Student: The target is a SAV-6107-like HEPN domain-containing protein from Streptomyces: MTTIRPAAPVPSARTPRLPAPLPPPQPSASTPEELLAAADRLLGTATASTTGVWPRAVALLLRHALEEALRRYWRARTPQLARCSPHAQSLCLESYADPETARRWSTTWAGLSRACHYHGYELAPTYAELCAWRDDVDRVIGALARRTR

The starting antibody Fv, numbered sequentially along each chain, is: VH: EVQLQESGPSLVKPSQTLSLTCSVTGDTATSGQGSWIRKFPGNKLEYMGYILGLGDTYYHPSLKSRISITRDTSKNQHYLQLSSVTTEDTATYYCANWRLQYWGEGTLVTVSA VL: DIVLTQSPATLSVTPGDSVSLSCRASQSVDDRLHWYQQKSHESPRLLIKYAENLVSGIPSRFSGSGSGTDFTLSINSVETEDFGMYFCQQSYQKPPTFGGGTKLEIK

In silico complex, binder last:
């Protein structure tokens, strides 16, 4: 008898049915390497102006590549973690990856997240900043791929 | 599959300007950005500089007074100009993308009277 | 400038041998050390990035190790297509610099 039914608040007349169990997460259609290549294509054709949507698009692709690299890493080791938020996955990374890879993932992800959400009162990321983040994403993808079995 | 090809004169006289073109074909992700490297006799490699997609450049400090790297994104090309050459500038010149992952075949440039 | 010293200058081996090529930096370059192969009349080819990360499409007999100042490129069971020049390159500090190269040749 290991299950105890919790006492629940009185449900409203509109209590929804419990949803069906979620299916296992499916892998992204794009690999981290493909997402990085897409970011490179934008960087290679970008204008000098930062007023268009291209800096945000680059930042979104780079952040997506970083998140997918981490999901791929956990799918190979602890699939349940691959279903968690990027934040939860990153907290566990320090325990299993070398400290520098974990720190680089977190720092780069944070910078890219700010770049994805900048507003009119904030400066858009510069071309140099995007290129530096791109390089750090490439390093993290490679480091995590080497440790994936 | 990205392919890079250097073109330009194989012989340049001292005090003239060396001008080379890098043409990029295949995946255009590197269009308009790239770098130049040269290999001296004796296999010494020297990084010369880069140009990024928005036109930002970096030049090796020893070359900064003589070097110019430019690009034409519509032609998928980037260019090297090295002024006031001497025989010490004789080398095989390579173009590459700015991350040095894809390189051209190289072109030998001889500086001789 | 950061000087990279490669040793030996020439390494003569028989196919099937396993070899190690050394690159020593004049100061720490962290993990920003990369390895290239250049065969006669060919473009340089990137093998290893960030000291240990094998580039996609490069045979698994190639591996890299090291950090800081001492780095090693290893080839497990050399094949005939592996003969040529090998260069290390640092991207820790501008300007990027290259080692003097190691020539891998058939004994």

Tutor: All structures and binding effects here are computed, and none has been checked by experiment.

Student: What happens with heavy L54F, light D31N and light Y50L together?

Tutor: This candidate is expected to be a much weaker binder. In the starting design, our template, heavy Leu54 nestles against target residues including Thr47 and Tyr127. Light Asp31 forms a salt bridge with target Arg139, while light Tyr50 lies against that arginine and hydrogen-bonds to target Asp135. The candidate has no reliable pose, and the blame cannot be divided among its changes.

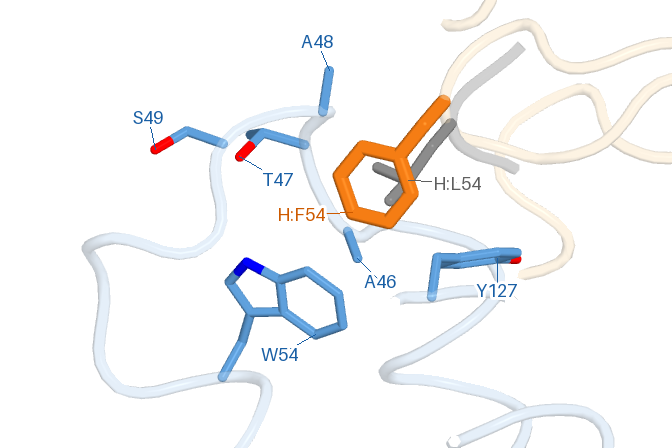
Heavy L54F overlaid on the earlier pose near target Thr47, Trp54 and Tyr127, with the old side chain gray, the new one orange and target residues blue. Only one of the repeated predictions is pictured each time, with dashes for its possible hydrogen bonds; only those that persist from model to model count as bonds in the text.

Student: And light Y50V alone?

Tutor: It is predicted to be deleterious, and the model cannot place the antibody with confidence. Valine has neither the hydroxyl that reached target Asp135 nor the broad ring that met Arg139, which may explain the loss.

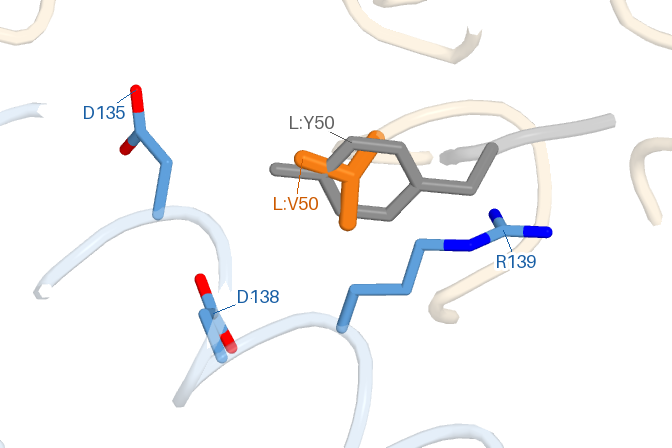
Light Y50V with target Asp135, Asp138 and Arg139.

Student: What about light N53D?

Tutor: That change is expected to hurt. Light Asn53, in CDR-L2, rests against target Gly142, whereas aspartate yields no dependable pose. The shapes are alike, so the added charge or lost hydrogen-bond donor may matter, but the contacts don't settle it.

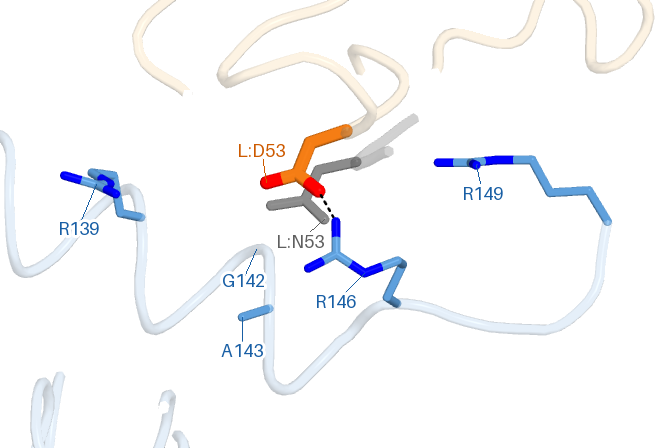
Light N53D near target Arg139, Gly142 and Arg146.

Student: How does light R32S fare?

Tutor: The predicted effect is positive, and this becomes the template. Light Arg32, in CDR-L1, paired with target Asp136 but also pressed its positive charge against target Arg139. Serine gives up the salt bridge and hydrogen-bonds to Arg139, so relief of repulsion plausibly outweighs the loss. The pose also shifts, taking heavy Ala29 off target Arg41.

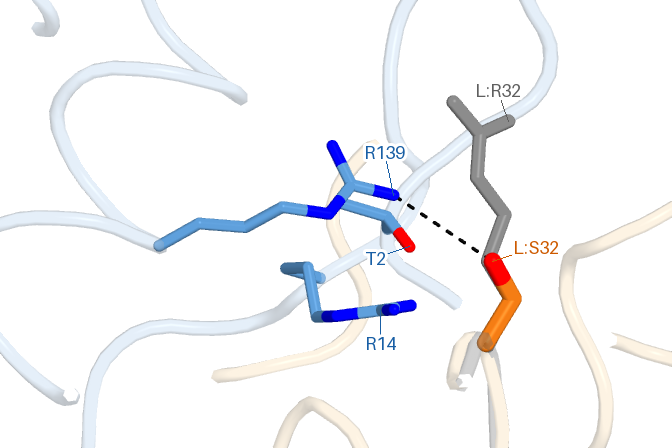
Light R32S near target Arg139, with the old binder overlaid on the new pose.

Student: What does heavy L54I do?

Tutor: It is predicted to be beneficial, so it is carried forward. Both side chains at this CDR-H2 position touch target Ala46, Thr47 and Tyr127. The pose moves, however, and heavy Gln33 gains a hydrogen bond to Tyr127. Isoleucine's different branching may help by reseating the antibody.

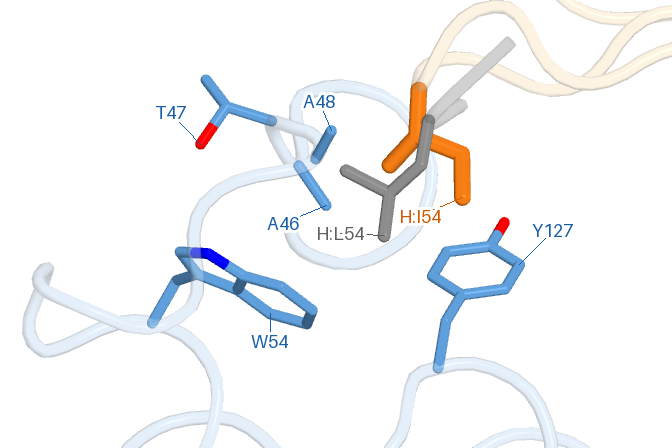
Heavy L54I with target Ala46, Thr47 and Tyr127.

Student: Suppose we combine heavy G32N, heavy L52D and light Y92K.

Tutor: The candidate is more likely to bind, by the model, and becomes the template. Heavy Gly32 had no lasting contact, but asparagine reaches target Gly44 and hydrogen-bonds to its backbone. Heavy Asp52 lies against target Tyr127 as leucine did, and light position 92 stays out of contact.

As the pose shifts, heavy Gln33 lets go of Gly44 and Tyr127, heavy Gly53 and Trp98 engage Tyr127, and heavy Ala29 meets target Asp40. The asparagine's bond is an appealing explanation, but no change is isolated.

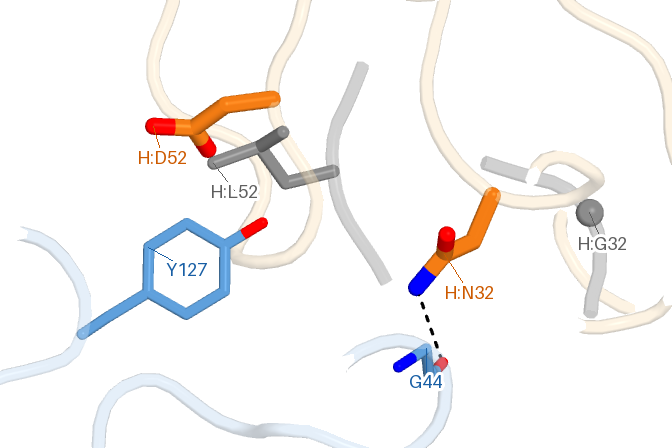
Heavy G32N and L52D with target Gly44 and Tyr127.

Student: What of light N53F?

Tutor: This is expected to be a weaker binder. In the current template, light Asn53 touches target Gly142 and hydrogen-bonds to the backbone of Arg139. Phenylalanine spreads over Arg139, Gly142 and Ala143 but cannot make that bond. The extra surface apparently fails to replace a well-placed amide.

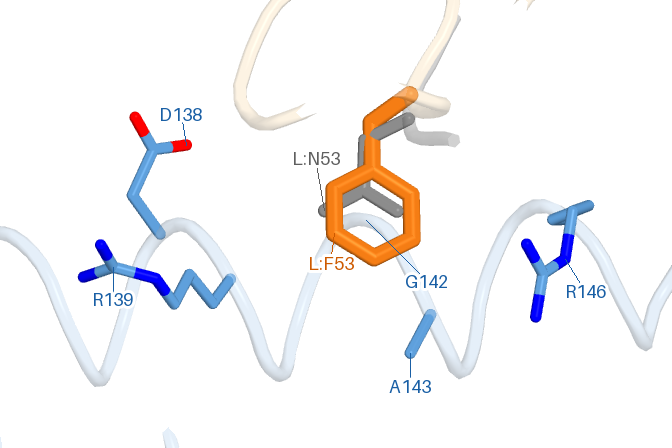
Light N53F with target Arg139, Gly142 and Ala143.

Student: And light D31A?

Tutor: The predicted effect is strongly negative. Light Asp31 now forms salt bridges with both target Arg104 and Arg139, while alanine only grazes Arg139. Light Ser32 also loses its bond to Arg139, and light Tyr50 comes away from target Asp138. The carboxylate seems to anchor its neighbors too.

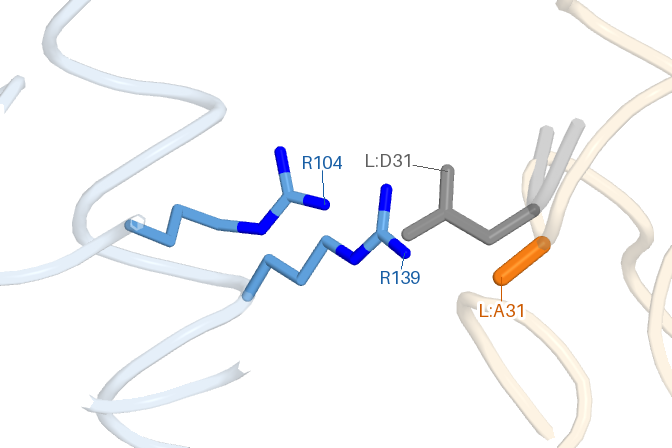
Light D31A with target Arg104 and Arg139.

Student: How about heavy T30F?

Tutor: It is predicted to be neutral, so the template stands. Neither residue at this CDR-H1 position keeps a steady hold on the target. Heavy Asn32 loses its packing against target Gly44, at little apparent cost.

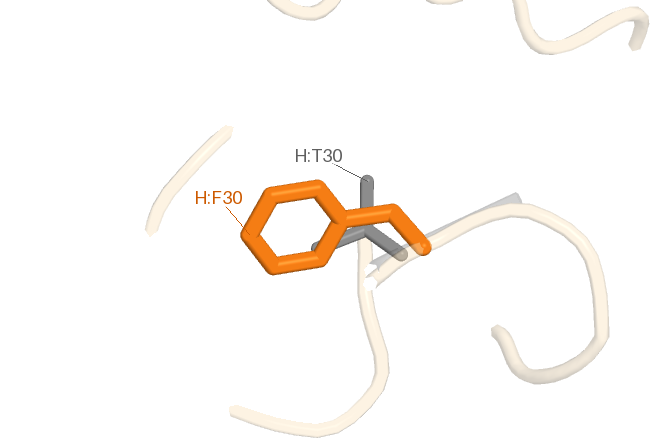
Heavy T30F, with no target residue close enough to draw.

Student: What if heavy T30F comes with heavy A29T and light S91N?

Tutor: Together they are expected to help, and all enter the template. Heavy Thr29 touches target Asp40 and Arg41, as alanine did, and heavy Phe30 now rests on Asp40. Light position 91 has no steady contact before or after. Since T30F alone was neutral, the gain seems to need at least one companion change, perhaps to position the ring.

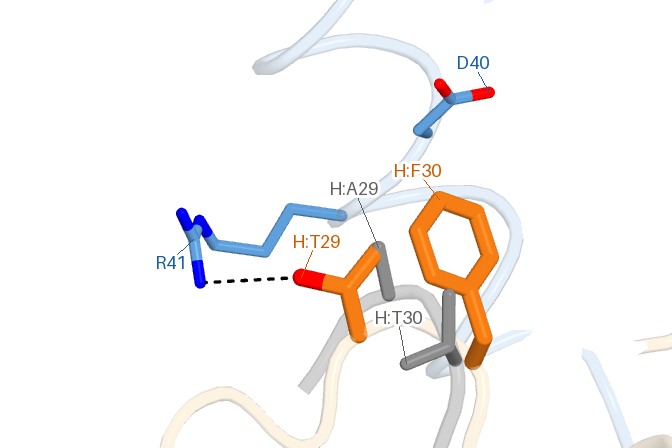
Heavy A29T and T30F with target Asp40 and Arg41.

Student: Consider heavy N32S, light D31E and light N53E.

Tutor: That candidate is far less likely to bind, by the model, and has no trustworthy pose. It replaces the asparagines that bond to the target backbone at Gly44 and Arg139, and lengthens the acid bridging target Arg104 and Arg139. Precise reach may matter at any of these sites.

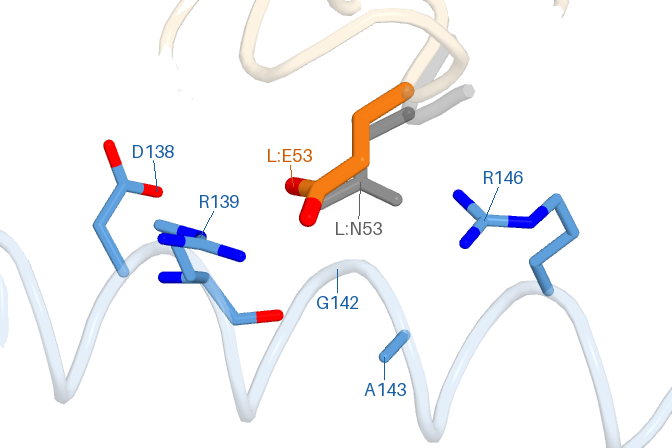
Light N53E near target Arg139, Gly142 and Arg146.

Student: What do heavy T29G, heavy G53R and light N53P give?

Tutor: They are expected to hurt badly, leaving the binding mode uncertain. Glycine removes the side chain that met target Asp40 and Arg41. Arginine adds bulk where the backbone of heavy Gly53 bonds to target Tyr127, and proline cannot donate light Asn53's hydrogen bond. Any of these could contribute.

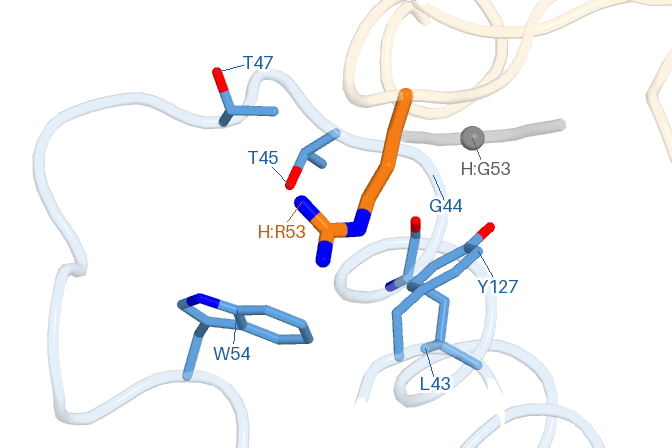
Heavy G53R near target Gly44, Thr47 and Tyr127.

Student: And heavy T29S, F30N and G34L?

Tutor: The combination is predicted to be deleterious. Heavy Ser29 keeps target Arg41 but loses Asp40. Heavy Asn30 still touches Asp40 and adds a bond to the Arg41 backbone, while heavy Gln33 regains target Gly44 and Tyr127. Those gains leave the outcome unexplained. Heavy position 34 stays off the target, though leucine there could strain the antibody itself.

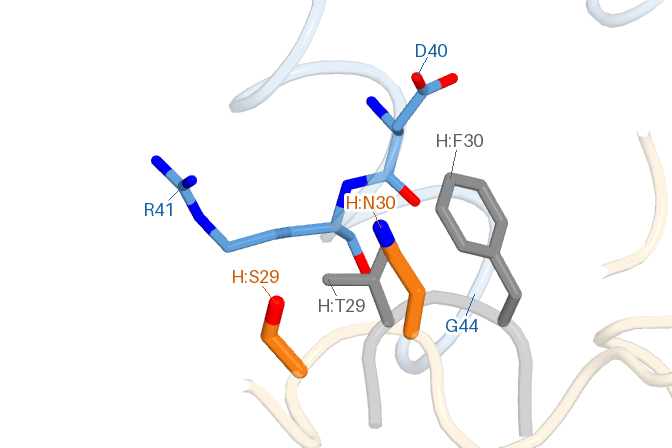
Heavy T29S and F30N with target Asp40, Arg41 and Gly44.

Student: What happens with heavy F30Y?

Tutor: Predicted binding is essentially unchanged, and phenylalanine stays. Tyrosine keeps the contact with target Asp40 and adds a hydrogen bond to it. That bond may merely replace those both groups would make with water.

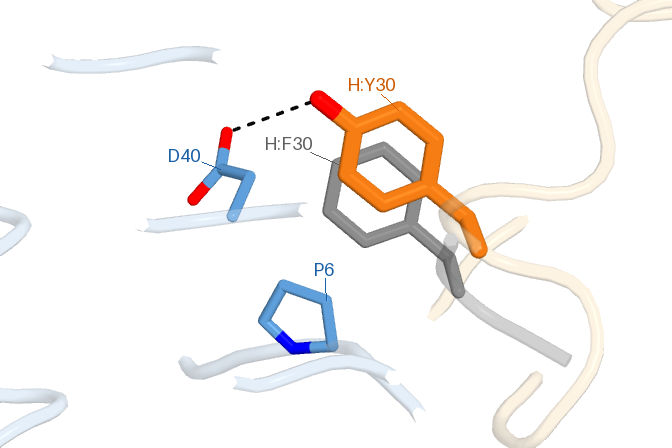
Heavy F30Y near target Asp40.

Student: How does heavy D52T compare?

Tutor: The predicted effect is negligible, so aspartate remains. Heavy Asp52 sits against target Tyr127, which threonine only brushes. Neither the charge nor close packing appears essential here.

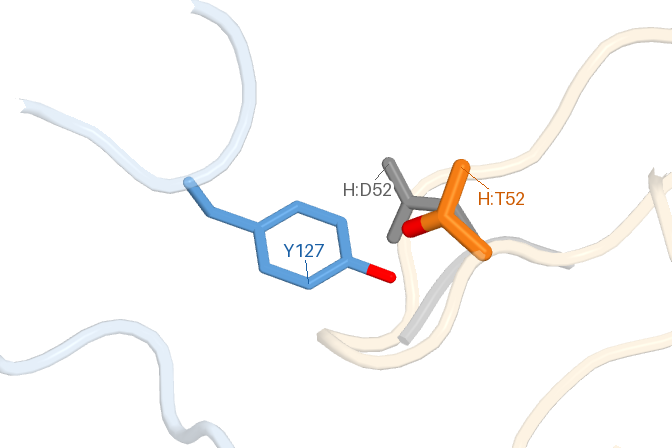
Heavy D52T with target Tyr127.

Student: What about light Y50D?

Tutor: It is expected to be a far weaker binder. Light Tyr50 lies across target Asp138 and Arg139. Aspartate forms a salt bridge with Arg139 but brings its negative charge close to Asp138, and light Asp31 and Ser32 both lose hold of Arg139. The new acid may compete with an arrangement that already suited the arginine.

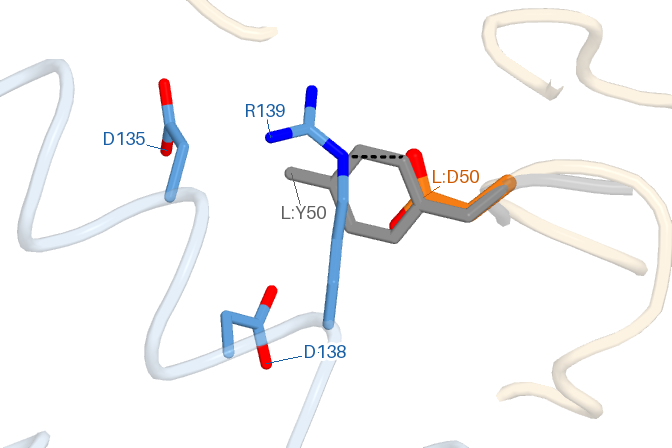
Light Y50D with target Asp135, Asp138 and Arg139.

Student: And heavy D52A, heavy G53M and light Y50K?

Tutor: The predicted effect is sharply negative, with no credible pose. The heavy changes alter two residues that meet target Tyr127, while lysine replaces light Tyr50's ring with a positive charge near target Arg139. Crowding or repulsion is plausible, but the causes cannot be separated.

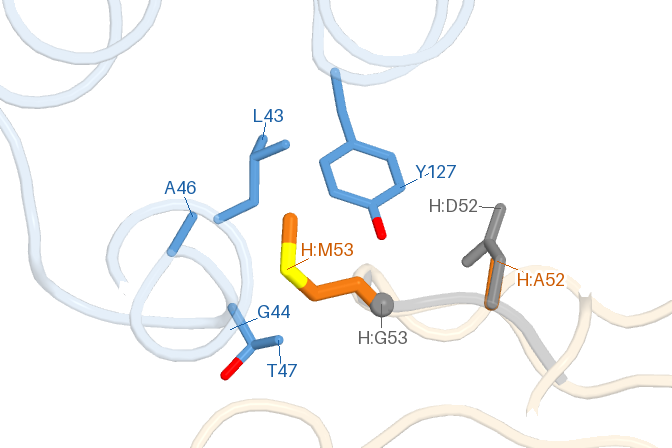
Heavy G53M and D52A overlaid on the earlier pose near target Gly44, Thr47 and Tyr127.

Student: Which design is best overall?

Tutor: The template carrying heavy A29T, T30F, G32N, L52D and L54I with light R32S, S91N and Y92K. It has a confidently modeled interface and is expected to be a much stronger binder than the start: VH: EVQLQESGPSLVKPSQTLSLTCSVTGDTTFSNQGSWIRKFPGNKLEYMGYIDGIGDTYYHPSLKSRISITRDTSKNQHYLQLSSVTTEDTATYYCANWRLQYWGEGTLVTVSA VL: DIVLTQSPATLSVTPGDSVSLSCRASQSVDDSLHWYQQKSHESPRLLIKYAENLVSGIPSRFSGSGSGTDFTLSINSVETEDFGMYFCQQNKQKPPTFGGGTKLEIK

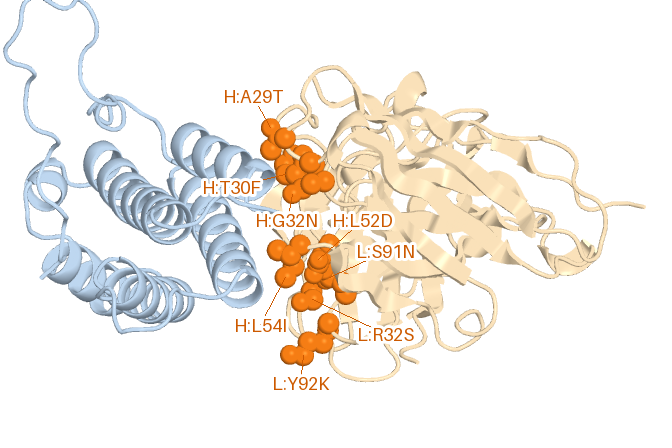
The final complex, with the target pale blue, the binder pale orange and side chains that differ from the start as orange spheres.

Student: So what does this target want from a binder?

Tutor: The predictions favor a light chain organized around target Arg139. That means aspartate at 31 bridging it and Arg104, a small polar serine at 32, a tyrosine ring at 50, and asparagine at 53 bonding to its backbone. Light Lys49 and Glu52 pair with target Asp138 and Arg146, though neither was varied.

On the heavy chain, they favor isoleucine at 54 and the unchanged Gly53 and Trp98 around target Tyr127. Asn32 at target Gly44, and Thr29 with an aromatic residue at 30 near Asp40, also fit, although their benefit appeared only in combinations. Heavy 52 accepts aspartate or threonine.

The predictions argue against a positive charge facing Arg139, removing the acid at light 31, or replacing light Tyr50 or Asn53. An added salt bridge or a broader contact can cost more than it gains when it displaces bonds already in place.